# Designing a minibinder for a MarR family regulator

The binder covers a mostly helical surface of a MarR family transcriptional regulator from Bacillota, where hydrophobic patches lie among charged side chains and beside a short loop. It is a minibinder of 67 residues with three helices. All structures and binding outcomes here are computed predictions, not experimental measurements.

Target sequence: MNRVFDQALMAYNKETKKLDDLYRSAAKTCGMAECAFWILYTLRVEEKSFTQAEICEFLVEPKQTVNSALKKLVAEGYLALSAGTDQRSKLVRLTPKGEQLARERVDRIPEAEAAALRAMSPDDRAAFLRLTRQYRLLFEQQLRTLSSQGGTPPDPAAQQ

Starting binder: MTFALAHRVFRRLMRLYLQFLARRAGIHSDENAEFFAQFSGPDGDREFEAMYERALRRVDRFYDRLA

Backbone model:
């Protein structure tokens, strides 16, 4: 048994869970449902237009959950749909009312993220981003190996 | 895509992939059942894998822009 690596994985998982909890708390502090928060966050920080279908795929959430949040945001005047060939192809954009809501409630979160990164030294920030990508690519490669074996999948409990 | 979005998407995709494998092995879980209902048809496995690959490419493009 390689306990050093087991302990490192436990520490990493604990830190990522703490980070997830911070985002969950941030949405609650902004006074909105988590799905609505992530829709607004995404529209504020991304430099592209999204269709309804693209938002669902981008967030990797159930279509009904995302569509319900979008309908509510449109009905409340925060989002608008523009021209498209069908309902799913219509572009979703913030209205002026939605932009004000995002400035008041949402923007402080990506601003805090940017400030946290700026507080790291340039060398540490570069290493953080490089190592985060490196671990993701290595883990992803291992998961693809499981998919390509074609046999009985490993017990998920043993792999966690 | 920000780091936060890339990280959130990555963690969600990894959990979903493990659950996808478990479901194909006959291990049942109610976790993310509404999400997996989208992939219950005869082409569901292929559609899930296509969605998974598209989402991972978005995460990869984020890191490519940091280079």
């Amino acid at each position: 048994m390689n306990r050093v690596f087991d302990q490192a994985l436990m520490a990493y998982n604990k830190e990522t869970k703490k980070l997830d909890d911070l985002y969950r708390s941030a949405a609650k502090t902004c006074g909105m449902a988590e799905c609505a928060f992530w829709i607004l966050y995404t529209l504020r920080v991304e430099e592209k237009s999204f269709t309804q279908a693209e938002i669902c795929e981008f967030l990797v959430e159930p279509k009904q959950t995302v569509n319900s949040a979008l309908k509510k945001l449109v009905a409340e005047g925060y989002l608008a749909l523009s021209a498209g060939t069908d309902q799913r192809s219509k572009l979703v954009r913030l209205t002026p009312k939605g932009e004000q809501l995002a400035r008041e409630r949402v923007d402080r979160i990506p601003e805090a993220e940017a400030a946290a990164l700026r507080a790291m030294s340039p060398d540490d920030r570069a290493a953080f981003l490089r190592l985060t990508r490196q671990y993701r690519l290595l883990f992803e490669q291992q998961l693809r190996t499981l998919s390509s074996q074609g046999g009985t999948p490993p017990d998920p409990a043993a792999q966690q | 895509m920000t780091f936060a979005l890339a990280h959130r998407v990555f963690r969600r995709l990894m959990r979903l992939y493990l659950q996808f494998l478990a479901r194909r092995a006959g291990i049942h879980s109610d976790e993310n059942a509404e999400f997996f209902a989208q992939f219950s048809g005869p082409d569901g496995d292929r559609e899930f894998e296509a969605m998974y690959e598209r989402a991972l490419r978005r995460v990869d493009r984020f890191y490519d822009r940091l280079a």

Each mutant is made from, and compared with, the working design: the best so far, initially the starting binder. All changes are to the binder.

## R11V

Q: Binder R11, in helix 1, touches target T16 and forms a salt bridge with D20. How should R11V rank against the working design?

A: Level with it in predicted binding, so R11 stays. Valine makes no lasting target contact, which suggests that the salt bridge is dispensable.

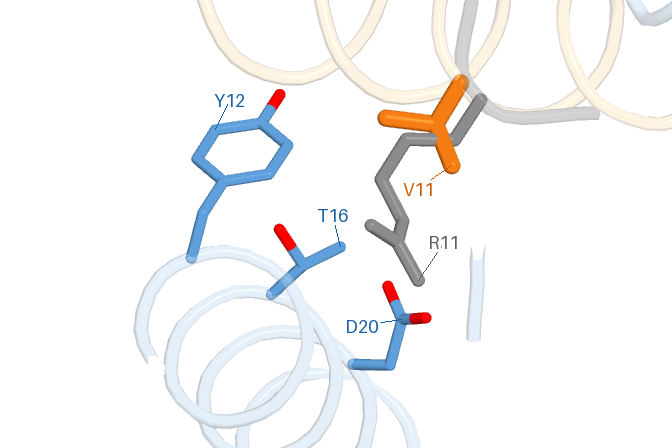
R11V near target Y12, T16 and D20, with the old side chain gray, the new one orange and target residues blue. Only one of the repeated predictions is pictured each time, with dashes for its possible hydrogen bonds; the text follows the consensus of the predictions, so the two can differ.

## E53M

Q: Binder E53, in helix 3, forms a salt bridge with target R144. Can I order E53M without worrying about losing binding?

A: Yes, binding is predicted to hold steady. Methionine loses the bridge, perhaps cheaply because water competes for such charges. The change is not kept.

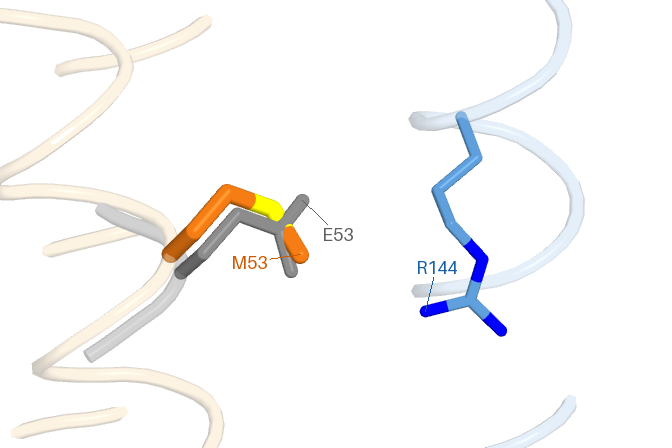
E53M beside target R144.

## I27L

Q: Binder I27 sits in a loop, with no stable target contact. Does the binder bind better with I27L?

A: No, predicted binding is about the same, and I27 stays. Leucine does not engage the target either, which probably explains the result.

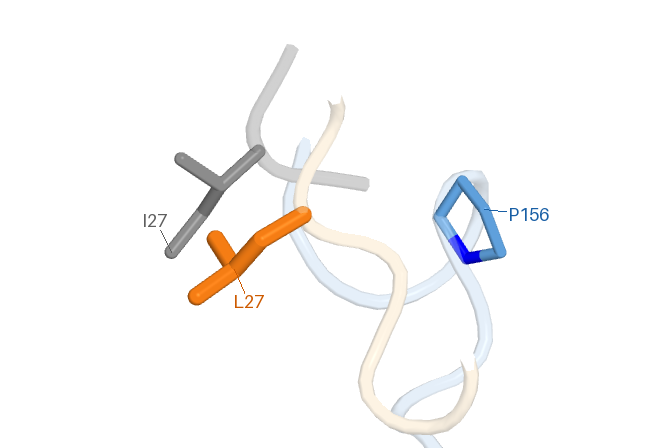
I27L with target P156.

## A25K

Q: Binder A25, in helix 1, rests against target P153. If I introduce A25K, does binding go down?

A: No, it is expected to hold steady. Lysine loses that contact while binder L21 gains one with target S147, possibly an even trade. A25 stays.

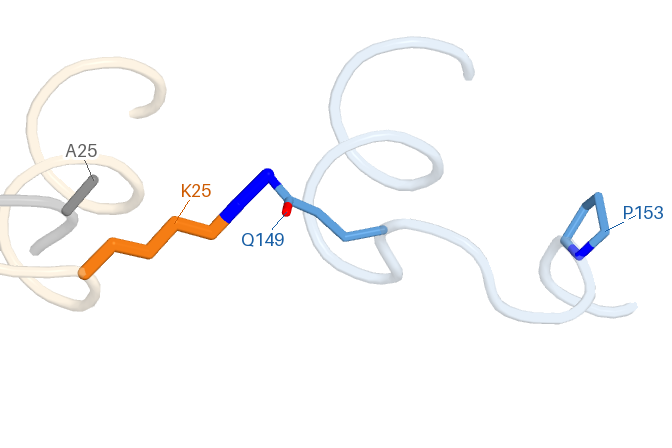
A25K near target Q149 and P153.

## D64T

Q: Binder D64, in helix 3, pairs its charge with target R133. Is D64T an upgrade?

A: No, more of a predicted sidegrade, and it is set aside. Threonine only grazes target R133, so this salt bridge also appears to add little.

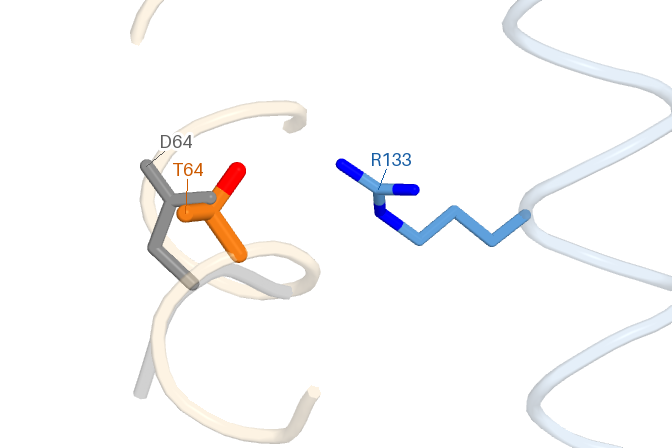
D64T beside target R133.

## L18F

Q: Binder L18, in helix 1, just brushes target L143. Where should L18F rank against the working design?

A: Level in computed binding, so L18 stays. Phenylalanine meets target L143 and the stretch from P153 to P156. That proline-rich tail may be too mobile to offer much grip.

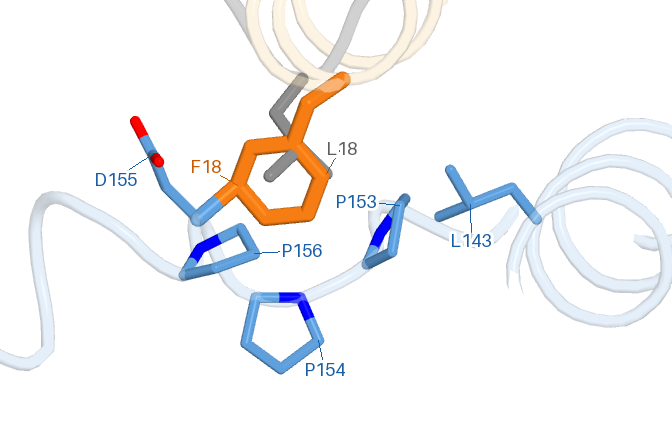
L18F with target L143, P153, P154, D155 and P156.

## Y63F

Q: Binder Y63, in helix 3, lies against target R133. Can I order Y63F without sacrificing binding?

A: Yes, modelled binding holds. The ring still meets target R133 and adds T132, suggesting that the hydroxyl is unnecessary. The working design keeps Y63.

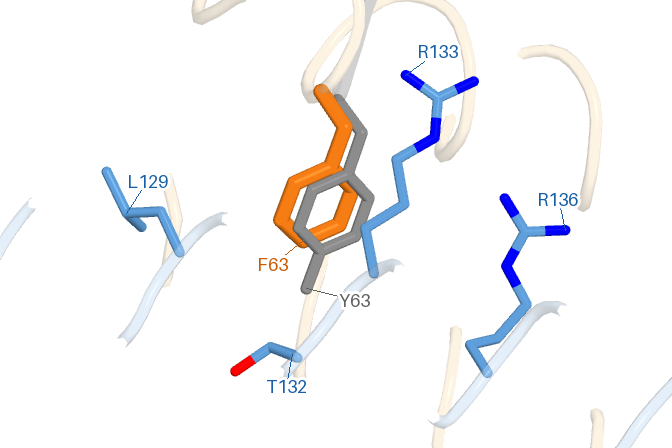
Y63F among target L129, T132, R133 and R136.

## Y17F

Q: Binder Y17, in helix 1, contacts target L143. Is binding better with Y17F?

A: No, it is predicted to be much the same, and Y17 stays. Phenylalanine touches target L143 and S147, so the ring alone seems sufficient.

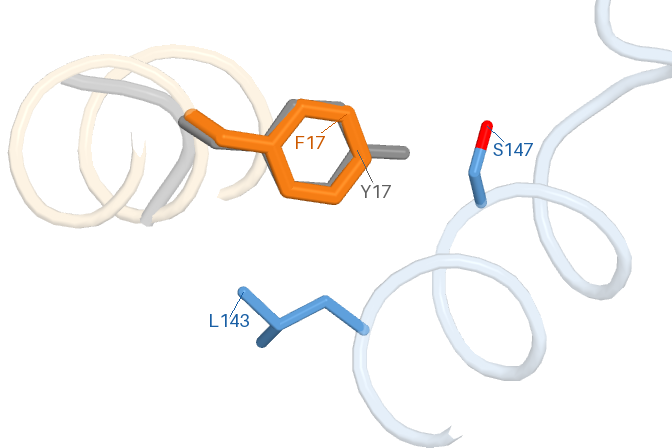
Y17F near target L143 and S147.

## R11H

Q: Binder R11 reaches from helix 1 to target T16 and D20. If I introduce R11H, does binding fall?

A: No, computed binding holds steady. Histidine keeps target T16 and trades the salt bridge for a hydrogen bond to target Y12. Since valine fares similarly, the position seems tolerant. R11 stays.

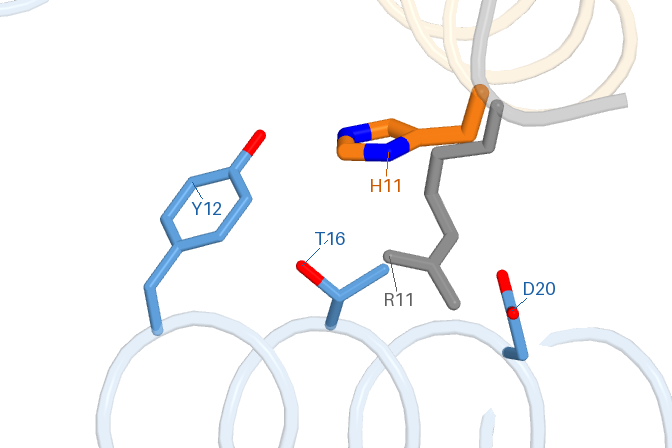
R11H with target Y12, T16 and D20.

## R12N

Q: Binder R12, in helix 1, touches target V60, hydrogen-bonds to its backbone and forms a salt bridge with target E61. Is R12N an upgrade?

A: No, the prediction is a sidegrade, and R12 stays. Asparagine still touches target V60 and hydrogen-bonds to the backbone of L59, which may preserve enough of the hold on this loop.

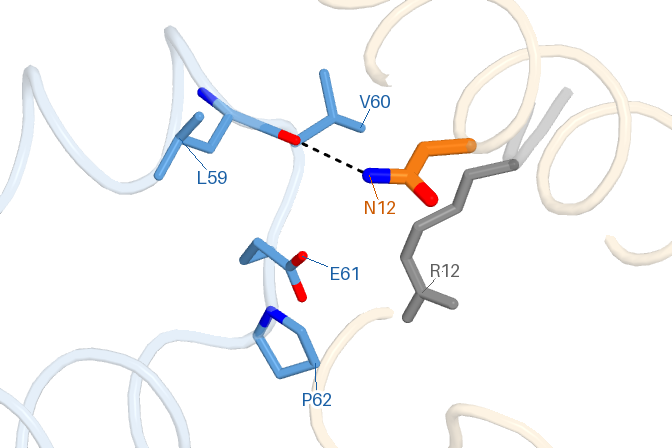
R12N beside target L59, V60, E61 and P62.

## F10V

Q: Binder F10, in helix 1, leans on target R136. How should F10V rank against the working design?

A: Above it in predicted binding, so F10V is carried forward. Valine also meets target R136, leaving the gain unexplained by contacts. A smaller side chain may simply fit more easily.

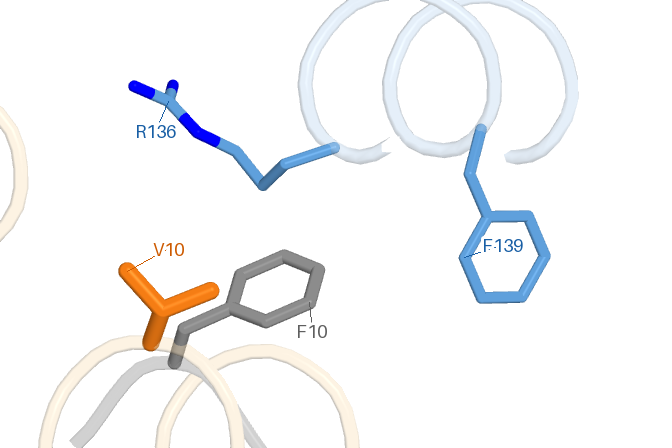
F10V near target R136 and F139.

## F3L

Q: Binder F3, early in helix 1, sits against target F128 and L129. Can I order F3L without fear of losing binding?

A: Yes, binding is expected to improve, and F3L joins F10V in the working design. Leucine keeps both contacts and adds target L117, although binder R8 loses a hydrogen bond to the backbone of target L59. A branched side chain may suit this hydrophobic patch better than a flat ring.

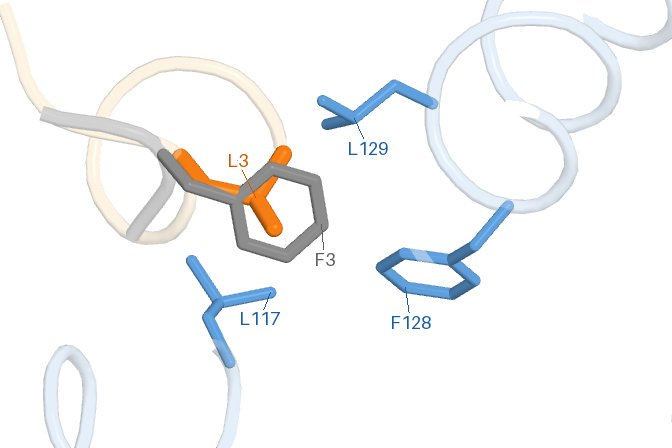
F3L among target L117, F128 and L129.

## I27R

Q: Binder loop residue I27 has no lasting partner on the target. Does I27R make binding better?

A: No, modelled binding is about the same, so I27 stays. Arginine hydrogen-bonds to the backbone of target P153, and binder L18 and Q19 also gain contacts with the tail. As with L18F, that region seems to offer little.

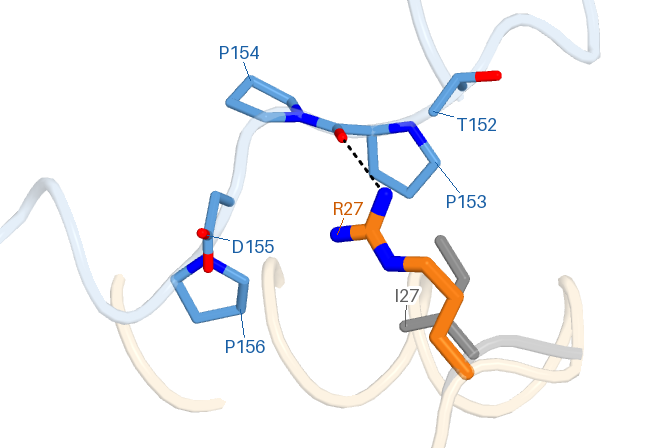
I27R alongside target T152 through P156.

## V9T

Q: Binder V9, in helix 1, lightly touches target F58 and V60. If I introduce V9T, does binding go down?

A: No, predicted binding goes up, and V9T enters the working design. Threonine's own contacts remain faint. Elsewhere, binder R8 regains its hydrogen bond to target L59 and binder E49 pairs with target R144, while binder R58 loses some contact with target E57. The benefit may therefore be indirect.

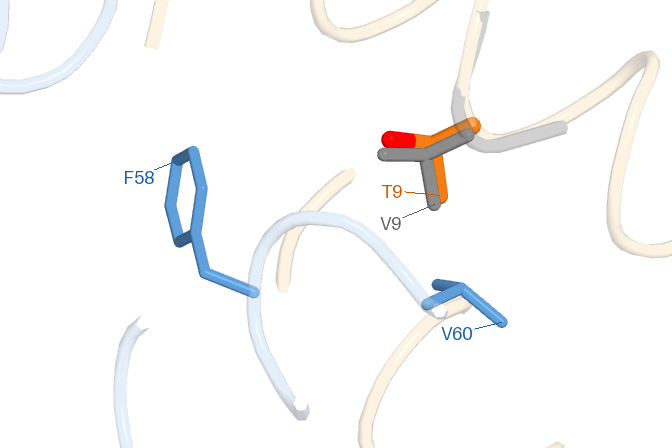
V9T near target F58 and V60.

## A4I

Q: Binder A4, in helix 1, nestles against target Y23. Is A4I an upgrade?

A: No, a predicted downgrade, so A4 stays. Isoleucine reaches target Y23, W38, Y41 and E113, and its backbone hydrogen-bonds to E113. Despite the added contacts, its bulk may crowd this aromatic pocket.

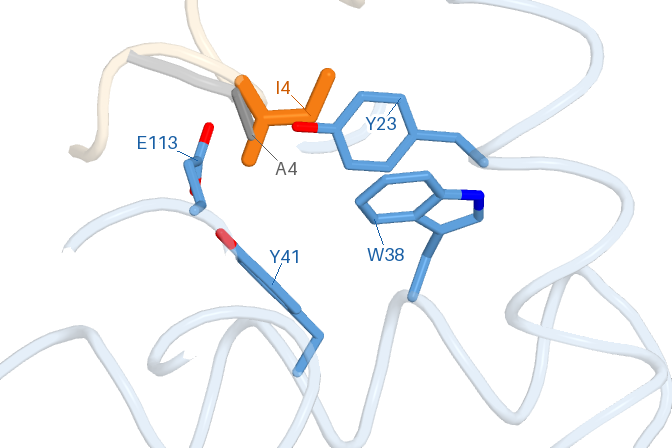
A4I among target Y23, W38, Y41 and E113.

## R8L

Q: Binder R8, in helix 1, contacts target W38 and L59, hydrogen-bonds to the L59 backbone and forms a salt bridge with target E61. Where should R8L rank against the working design?

A: Far below it in predicted binding, so R8 stays. Leucine touches target Y23 and W38 but can make neither polar interaction, and binder M14 and E34 lose contact with target F139 and Q64, respectively. Hydrophobic contact alone apparently cannot replace arginine's reach and charge.

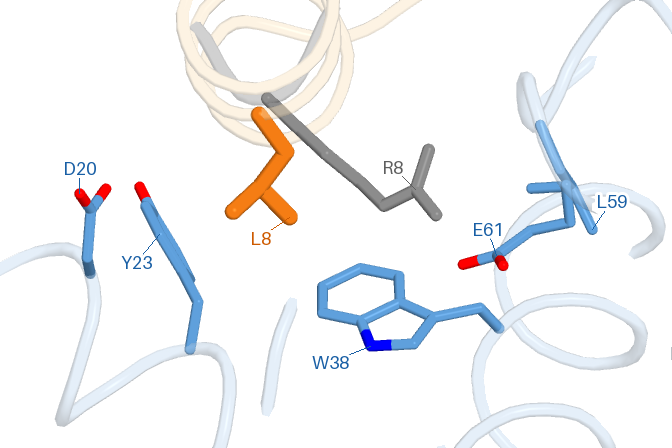
R8L with target D20, Y23, W38, L59 and E61.

## V59Y

Q: Binder V59, in helix 3, makes glancing contact with target R136. Can I order V59Y without worrying about losing binding?

A: No, binding is predicted to drop sharply, so V59 stays. Tyrosine presses against target R136, while binder E49 loses its bridge to target R144 and binder R58 its hydrogen bond to the backbone of target F58. The large ring may push helix 3 out of position.

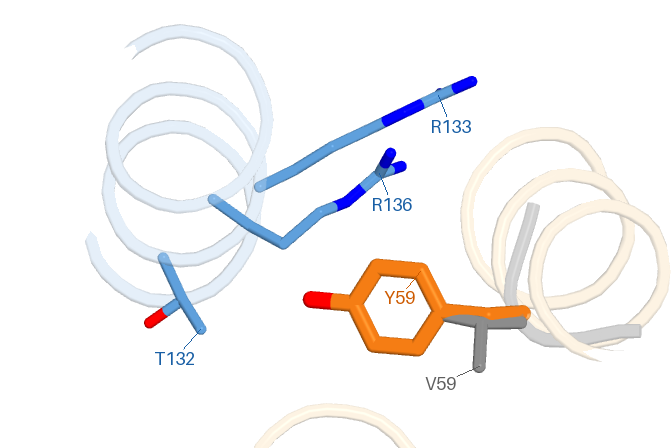
V59Y near target T132, R133 and R136.

## F3L/V9T/F10V

The best design overall carries F3L/V9T/F10V. Its predicted binding is far better than that of the starting binder, and its interface is modelled with confidence.

Final binder: MTLALAHRTVRRLMRLYLQFLARRAGIHSDENAEFFAQFSGPDGDREFEAMYERALRRVDRFYDRLA

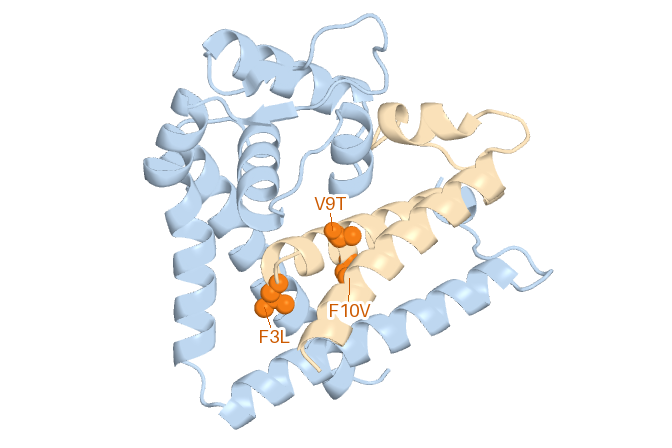
The final complex, with the target pale blue, the binder pale orange and the F3L/V9T/F10V side chains as orange spheres.

## What this target wants from a binder

The predictions favor a closely fitted helix 1. They prefer leucine to phenylalanine at binder position 3, against target L117, F128 and L129; threonine to valine at position 9, near target F58 and V60; and valine to phenylalanine at position 10, against target R136. They strongly favor keeping arginine at position 8, where it links target W38, L59 and E61.

Binder L5, L13, M14 and F35 supply further hydrophobic contacts, though no mutant tests them. The salt bridges from binder positions 11, 12, 53 and 64 each appear dispensable when removed singly, and extra contacts with the target's tail bring no predicted gain.

The predictions argue against trading binder R8 for a purely hydrophobic side chain, and against added bulk at binder positions 4 and 59, where they favor the small alanine and valine.